# Fitting a minibinder to a helix and a strand of a SnoaL-like protein

The site on this SnoaL-like domain-containing protein posed a mixed chemical problem. A helix and a neighbouring strand presented hydrophobic side chains, charged groups and backbone hydrogen-bonding partners close together, and a binder of 66 residues had to accommodate them on one small surface. All structures and binding effects described here were computed, not measured.

Target sequence: MTTQTAQTGQTADLALPGADRPLPDAGLRAARERVVLGHAMAQATGDVDGVLAAFPRGVVYRVLPFEEQPLVRPDQIRGYLEEMARAFPDMEHGVSVVHHTADALILEGTVAGTQAADWRGIPSRGRRMEVPVAVFFHFDGDILVDETIYYDHATAARQLA

Starting binder sequence: KVKINVKIDVDPELDHPNVSFFESALEVAEELAAAGDPDLVVTLTVEQTGPDDYRLDIKIRPALDA

In silico complex, binder last:
Amino acid sequence: MTTQTAQTGQTADLALPGADRPLPDAGLRAARERVVLGHAMAQATGDVDGVLAAFPRGVVYRVLPFEEQPLVRPDQIRGYLEEMARAFPDMEHGVSVVHHTADALILEGTVAGTQAADWRGIPSRGRRMEVPVAVFFHFDGDILVDETIYYDHATAARQLA
Amino acid sequence: KVKINVKIDVDPELDHPNVSFFESALEVAEELAAAGDPDLVVTLTVEQTGPDDYRLDIKIRPALDA
Repeated sequence: MTTQTAQTGQTADLALPGADRPLPDAGLRAARERVVLGHAMAQATGDVDGVLAAFPRGVVYRVLPFEEQPLVRPDQIRGYLEEMARAFPDMEHGVSVVHHTADALILEGTVAGTQAADWRGIPSRGRRMEVPVAVFFHFDGDILVDETIYYDHATAARQLA
Repeated sequence: KVKINVKIDVDPELDHPNVSFFESALEVAEELAAAGDPDLVVTLTVEQTGPDDYRLDIKIRPALDA
């Protein structure tokens, strides 16, 4: 086969890895959104069972950069939620951008809160943080498999200092 | 109880890919409200800020009594 014998359009040159997998239809997008939103609202109220219930195959919950190992047991989820509720009892999760890929739902937004206890080596001075966050929810169909949170810890540390 | 704050200021013909997420958030929040779940505040804001520019915000926090 000689190079350049196929007449392909410029769109193929701009395709991202995995672009040939079908994007979710409207029904699957809505099903995934409801899973994510139910999970997020359970998390906001400290409902450990609701957080765990979002993962029918078992929880896989990663928070980067600080927690390098995933949280995979109910006691780990409880401990994390209790830590966050103690440190930021008014914590607010904001979503401004949503992306759907073939196998992921991705949120861009913010986390904000007023520090009420020592947190991750930062003594509490009662200061407020508001930092960017991205959350990757990986799906098999409408089944949530794992969640990875990327937050800007460096900015949080500077704001809370 | 669940408190739902909604602010929508957009062209009614808006066809934005993130509107579905906004609609899903409202549905889930209303289901939680009907079920009598814990104190939760959900704030939904959709505002068109230009011809192709939109501000979509969903904010979720516990409802804390002062």

In the starting model, the binder's first helix lay against target residues E33, R34, L37 and M41, while its third strand paired with the target backbone at H93 and V95. Each round made a mutation in the running best and compared the variant with that design. Mutations always refer to binder residues.

## Round 1: R61N

R61N, in the third strand, lowered predicted affinity. Arginine had rested against target E92 and formed a salt bridge with it, whereas the shorter, neutral asparagine found no lasting partner. The binder shifted, making new backbone hydrogen bonds but losing contacts with target M41 and T45. The starting design remained the running best.

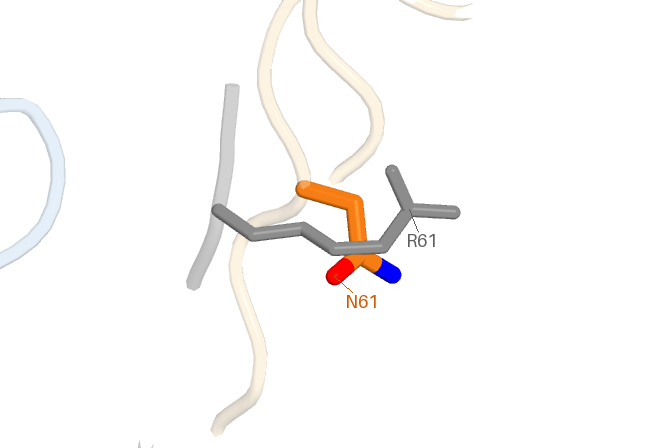
R61N, with the old binder laid onto the new pose and no target residue near enough to draw; close-ups show old side chains in gray, new ones in orange and target residues in blue. The close-ups each come from a single predicted structure, whose polar contacts are dashed; the text follows the consensus of the predictions, so the two can differ.

## Round 2: I58V

With I58V, also in the third strand, predicted affinity was higher, and the variant became the running best. Both residues made the same backbone hydrogen bond with target V95. Valine is smaller and also well suited to a strand, so it may have fitted more easily, but the contacts did not explain the gain.

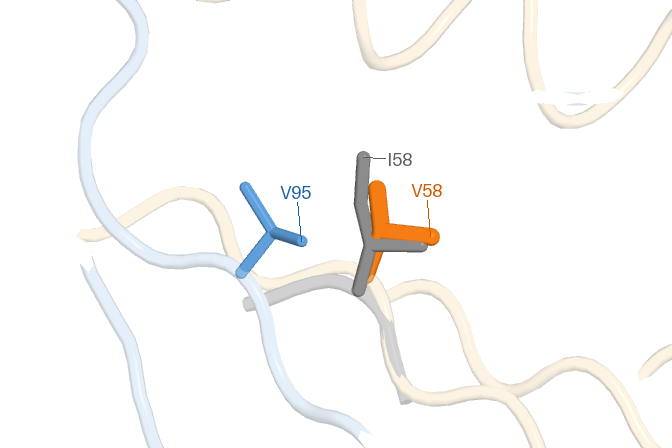
I58V beside target V95.

## Round 3: L32F

Predicted affinity was about the same after L32F in the first helix. Leucine had touched target M41, and the larger ring also reached target G38 and A42. The broader contact brought no evident benefit, and leucine stayed.

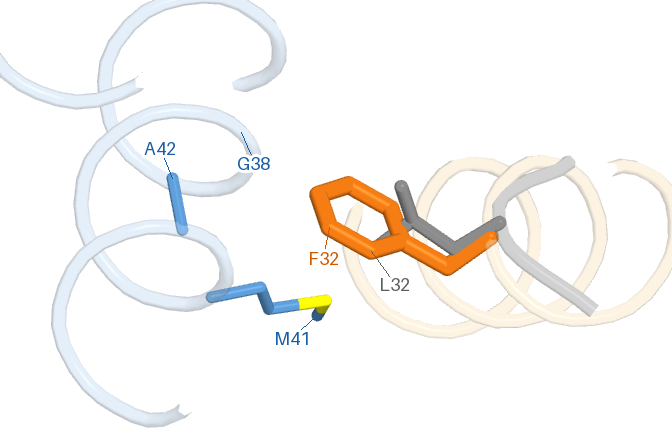
L32F with target G38, M41 and A42.

## Round 4: L64P

L64P, in the C-terminal loop, left predicted affinity essentially unchanged and was not kept. Leucine had leaned on target P89 and D90, while proline made no persistent contact. This peripheral packing apparently contributed little.

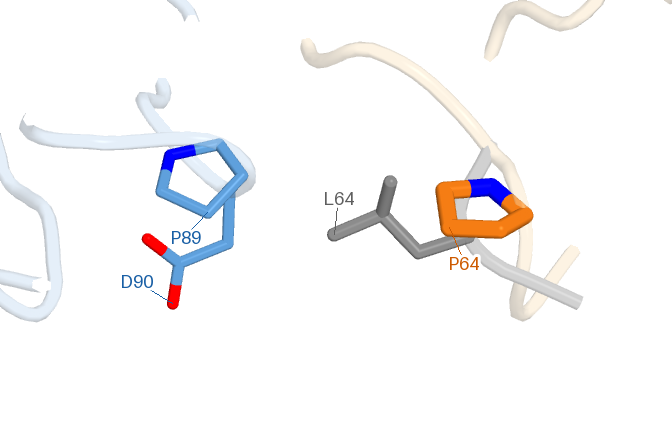
L64P near target P89 and D90.

## Round 5: I60N

I60N gave far lower predicted affinity and was rejected. From the third strand, isoleucine had packed against target M41 while its backbone bonded to target H93, linking the two halves of the site. The variant could not be placed reliably, so its contacts were unknown. A polar amide was probably a poor substitute next to methionine.

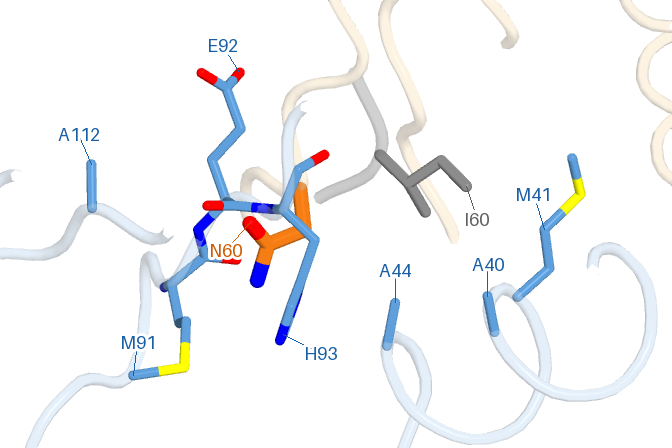
I60N laid onto the earlier design's pose, among target residues including M41, A44 and H93.

## Round 6: A63D

A63D, in the C-terminal loop, raised predicted affinity and was carried forward with I58V. Neither alanine nor aspartate held a steady contact with the target. Elsewhere, binder N18 gained packing against target V98, and binder P62 lost it against target D90. These indirect changes offered no clear explanation.

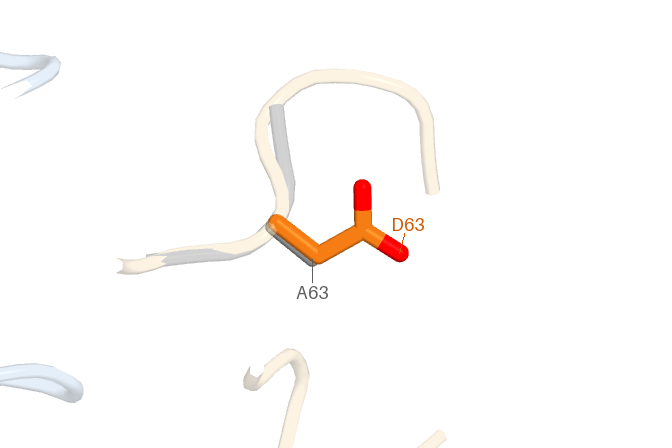
A63D, with no target residue close enough to show.

## Round 7: S24W

Predicted affinity fell sharply with S24W in the first helix, so serine was retained. Its hydroxyl had hydrogen-bonded to target E33, whereas tryptophan only pressed against that residue. The salt bridge from binder E27 to target R34 also disappeared, suggesting that the bulky ring disturbed this polar patch.

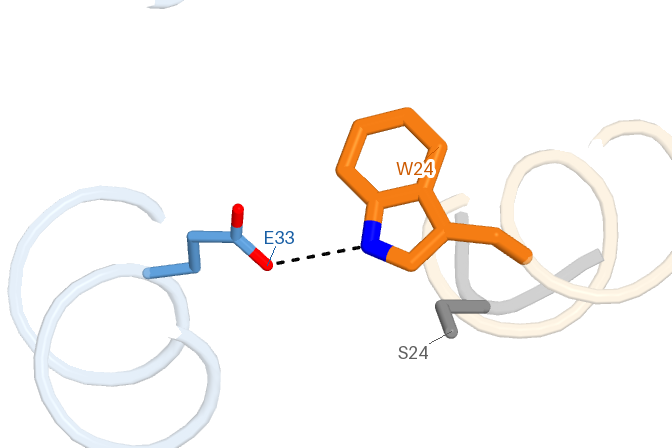
S24W and target E33, with the old binder laid onto the new pose.

## Round 8: L64I

L64I made no appreciable difference to predicted affinity. Isoleucine kept the loop's contact with target D90 but not P89, and binder N18 lost its packing against target V98. As with proline, the position seemed tolerant. The running best kept leucine.

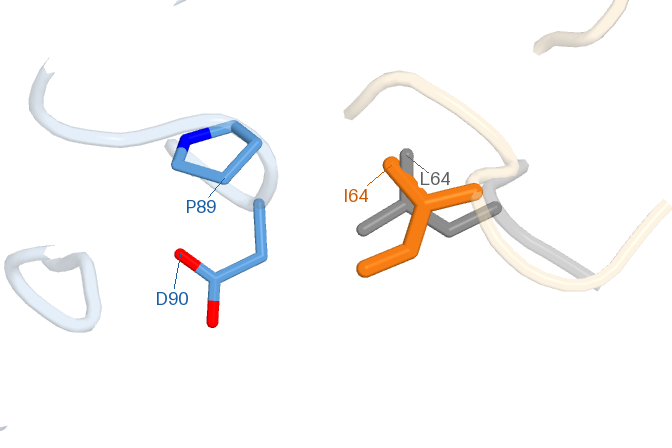
L64I alongside target P89 and D90.

## Round 9: L56Y

After L56Y in the third strand, predicted affinity held roughly level, and the mutation was set aside. Leucine and tyrosine both only grazed target V95 and S96, so the ring and its hydroxyl appeared to have little to engage.

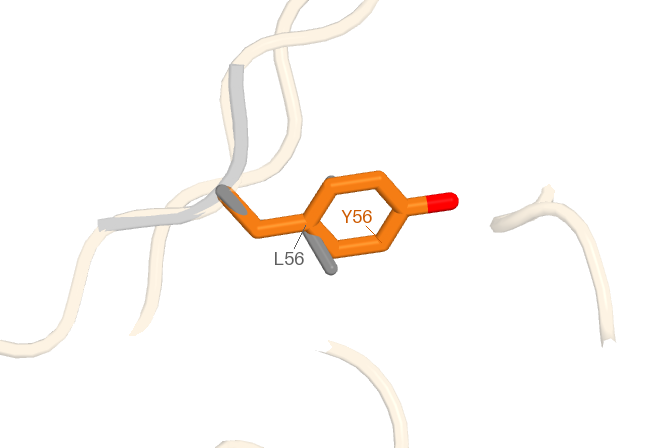
L56Y, with no target residue within drawing range.

## Round 10: I60D

I60D sent predicted affinity far lower and was discarded. Where isoleucine had contacted target M41 and paired with the backbone of target H93, the aspartate variant yielded no trustworthy binding geometry. Since neutral asparagine had also fared badly, the likely common cause was the loss of a hydrophobic side chain, more than charge alone.

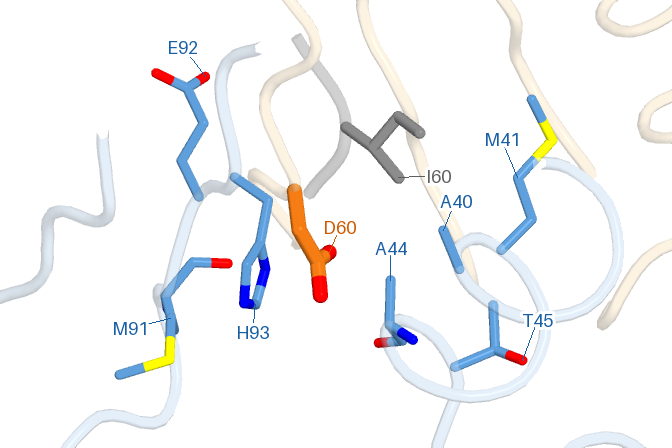
I60D laid onto the earlier design's pose, with target residues including M41, A44, E92 and H93.

## Round 11: R61N

R61N, now made in the I58V+A63D background, gave much lower predicted affinity. The packing and salt bridge with target E92 vanished again, and the binder moved. Binder R55 found a salt bridge with target E130, but contacts with target M41, T45 and V98 were lost. Arginine, which seemed to help hold the strand in register, stayed.

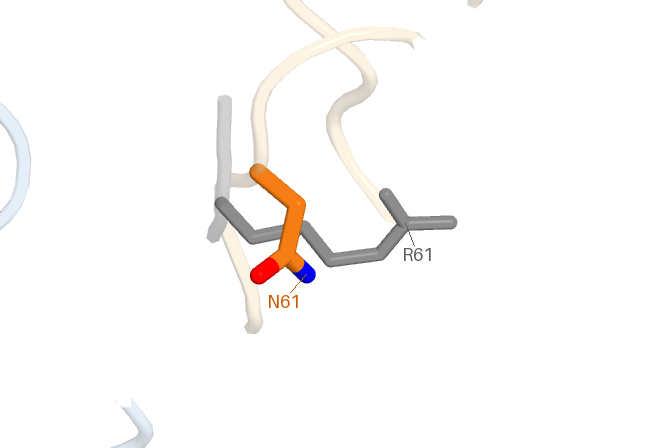
R61N, with the old binder laid onto the new pose and no target residue near enough to appear.

## Round 12: V28Q

Predicted affinity was lower with V28Q in the first helix, and valine was kept. It had nestled against target R34, L37 and M41. Glutamine added hydrogen bonds to the target backbone at R34 and G38 but gave up L37. Binder S24 also lost its bond to target E33, and binder A29 and V42 left target M41. The new polar bonds apparently could not repay those losses.

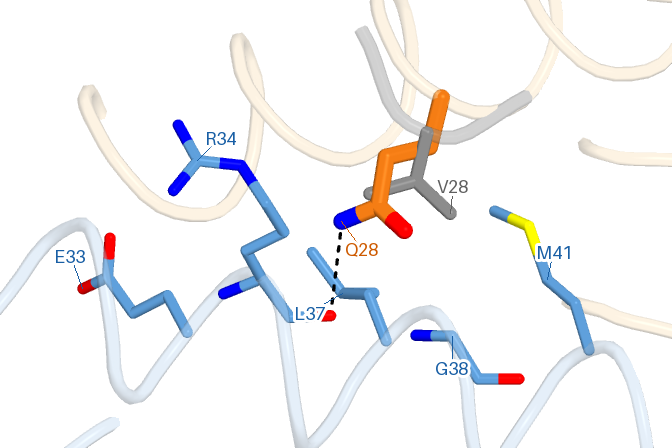
V28Q among target E33, R34, L37, G38 and M41.

## Round 13: L40R

L40R, in the second strand, lowered predicted affinity greatly and was dropped. Like leucine, arginine lay against target M41 and T45, and it added hydrogen bonds to T45 and the M41 backbone. However, binder R61 lost its salt bridge with target E92, and binder N18 left target V98. Those losses, or the cost of placing a charge in a hydrophobic contact, may have outweighed the additions.

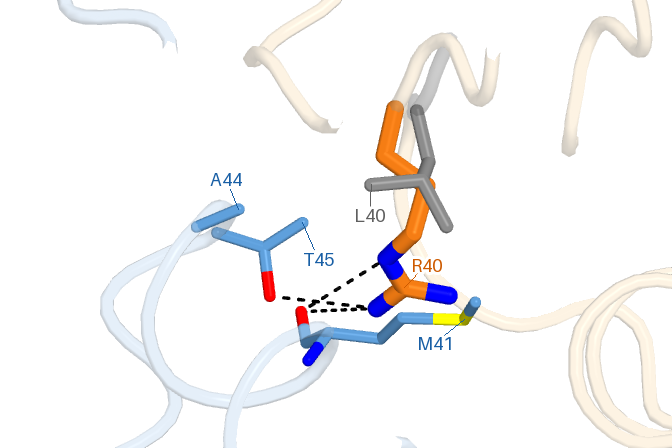
L40R against target M41, A44 and T45.

## Round 14: Y54A

Predicted affinity rose with Y54A in the third strand, making Y54A+I58V+A63D the running best. Neither side chain had a stable target contact. Binder K59 gained packing against target G94, while binder N18 lost its packing against target V98 and binder S20 its hydrogen bond to target E33. Removing the ring may have let the strand settle, though the contacts left the cause open.

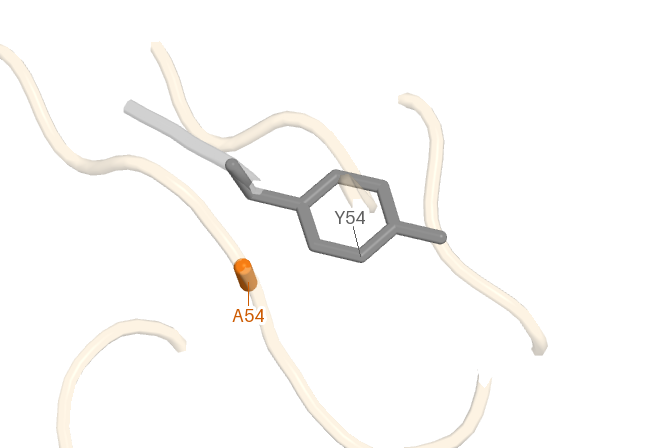
Y54A, with no target residue close enough to draw.

## Round 15: E31D

E31D, in the first helix, produced similar predicted affinity and was not adopted. Glutamate had formed a salt bridge with target R34, which the shorter aspartate did not maintain. That bridge seemed dispensable, perhaps because binder E27 also paired with the same arginine.

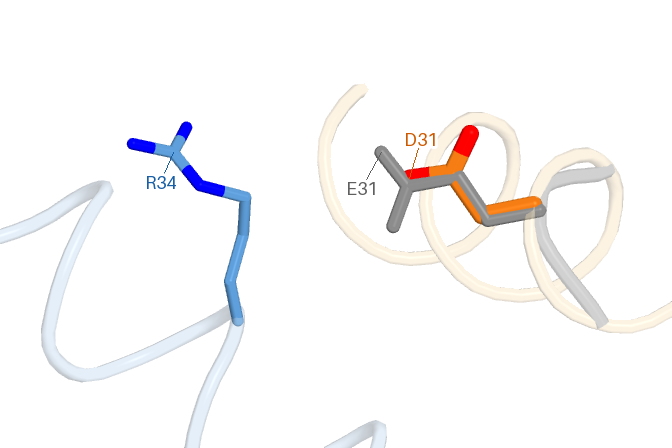
E31D near target R34.

## Round 16: S20A

Predicted affinity scarcely moved with S20A in the first helix. In the running best, serine only brushed target E33, and alanine did likewise, so removing the hydroxyl probably sacrificed little. Serine remained in place.

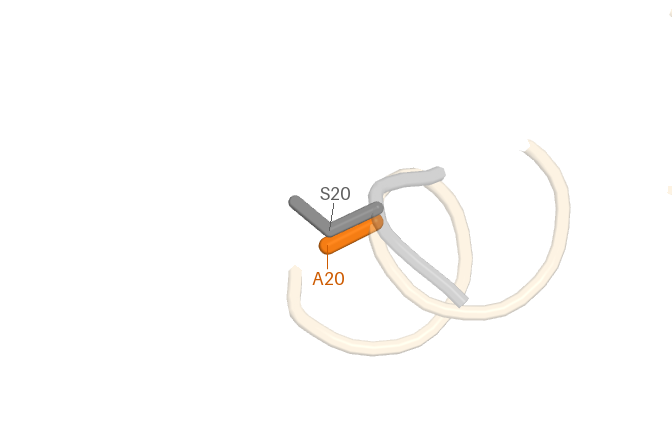
S20A, with no target residue near enough to include.

## Round 17: D57L

With D57L in the third strand, predicted affinity was far lower, and aspartate stayed. It had made only glancing contact with target V95, while leucine skimmed target E92, H93 and G94 in a shifted pose. New interactions included binder R55 with target E130, but binder A29 and L40 left target M41, and binder P38 left target T45. The shift resembled that of R61N, hinting that aspartate favored the original alignment despite its slight contact.

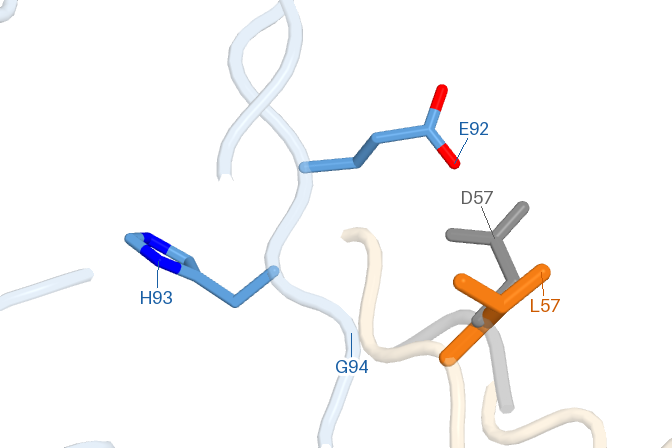
D57L with target E92, H93 and G94, the old binder laid onto the new pose.

## Round 18: V58Y

V58Y lowered predicted affinity and was not retained. Tyrosine preserved the third strand's backbone bond to target V95 and added packing against target L37 and V95. Other contacts appeared too, including binder I60 with target A44, but binder A29, L40 and V42 all lost target M41. The large ring may have pried that hydrophobic cluster away, consistent with valine also having outranked the larger isoleucine.

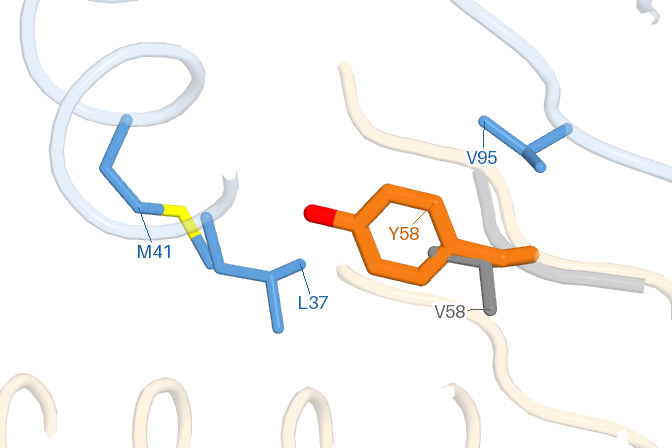
V58Y with target L37, M41 and V95.

## The final design and the target's preferences

The best design overall was Y54A+I58V+A63D, whose predicted affinity was far higher than that of the starting binder.

Final binder sequence: KVKINVKIDVDPELDHPNVSFFESALEVAEELAAAGDPDLVVTLTVEQTGPDDARLDVKIRPDLDA

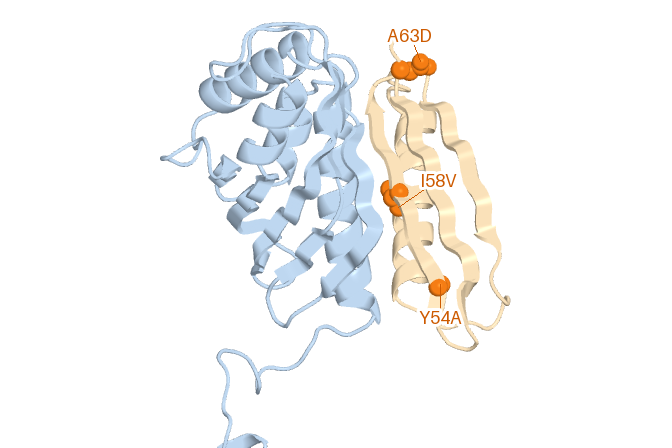
The whole final complex, with the target in pale blue, the binder in pale orange and side chains that differ from the start as orange spheres.

The predictions favored a hydrophobic cluster around target L37 and M41. Binder V28, L40 and I60 did best as nonpolar residues, and polar or charged replacements lowered predicted affinity even when they added hydrogen bonds. Binder F21, A25, A29 and V42 also lined the hydrophobic surface but were never varied.

Along the target strand, the models favored backbone pairing with H93 and V95, a compact valine at binder position 58, and arginine at 61 opposite target E92. On the binder's helix, a small hydrogen-bonding serine at 24 suited target E33 much better than tryptophan. Alanine at binder position 54 and aspartate at 57 and 63 were preferred despite little or no direct contact, while binder positions 20, 31, 32, 56 and 64 tolerated the mutations tried.

The predictions argued against polar groups in the hydrophobic cluster, bulky rings at binder positions 24 and 58, and changes that shifted the strand pairing. Extra contacts did not raise predicted affinity when they came at the expense of packing around target M41.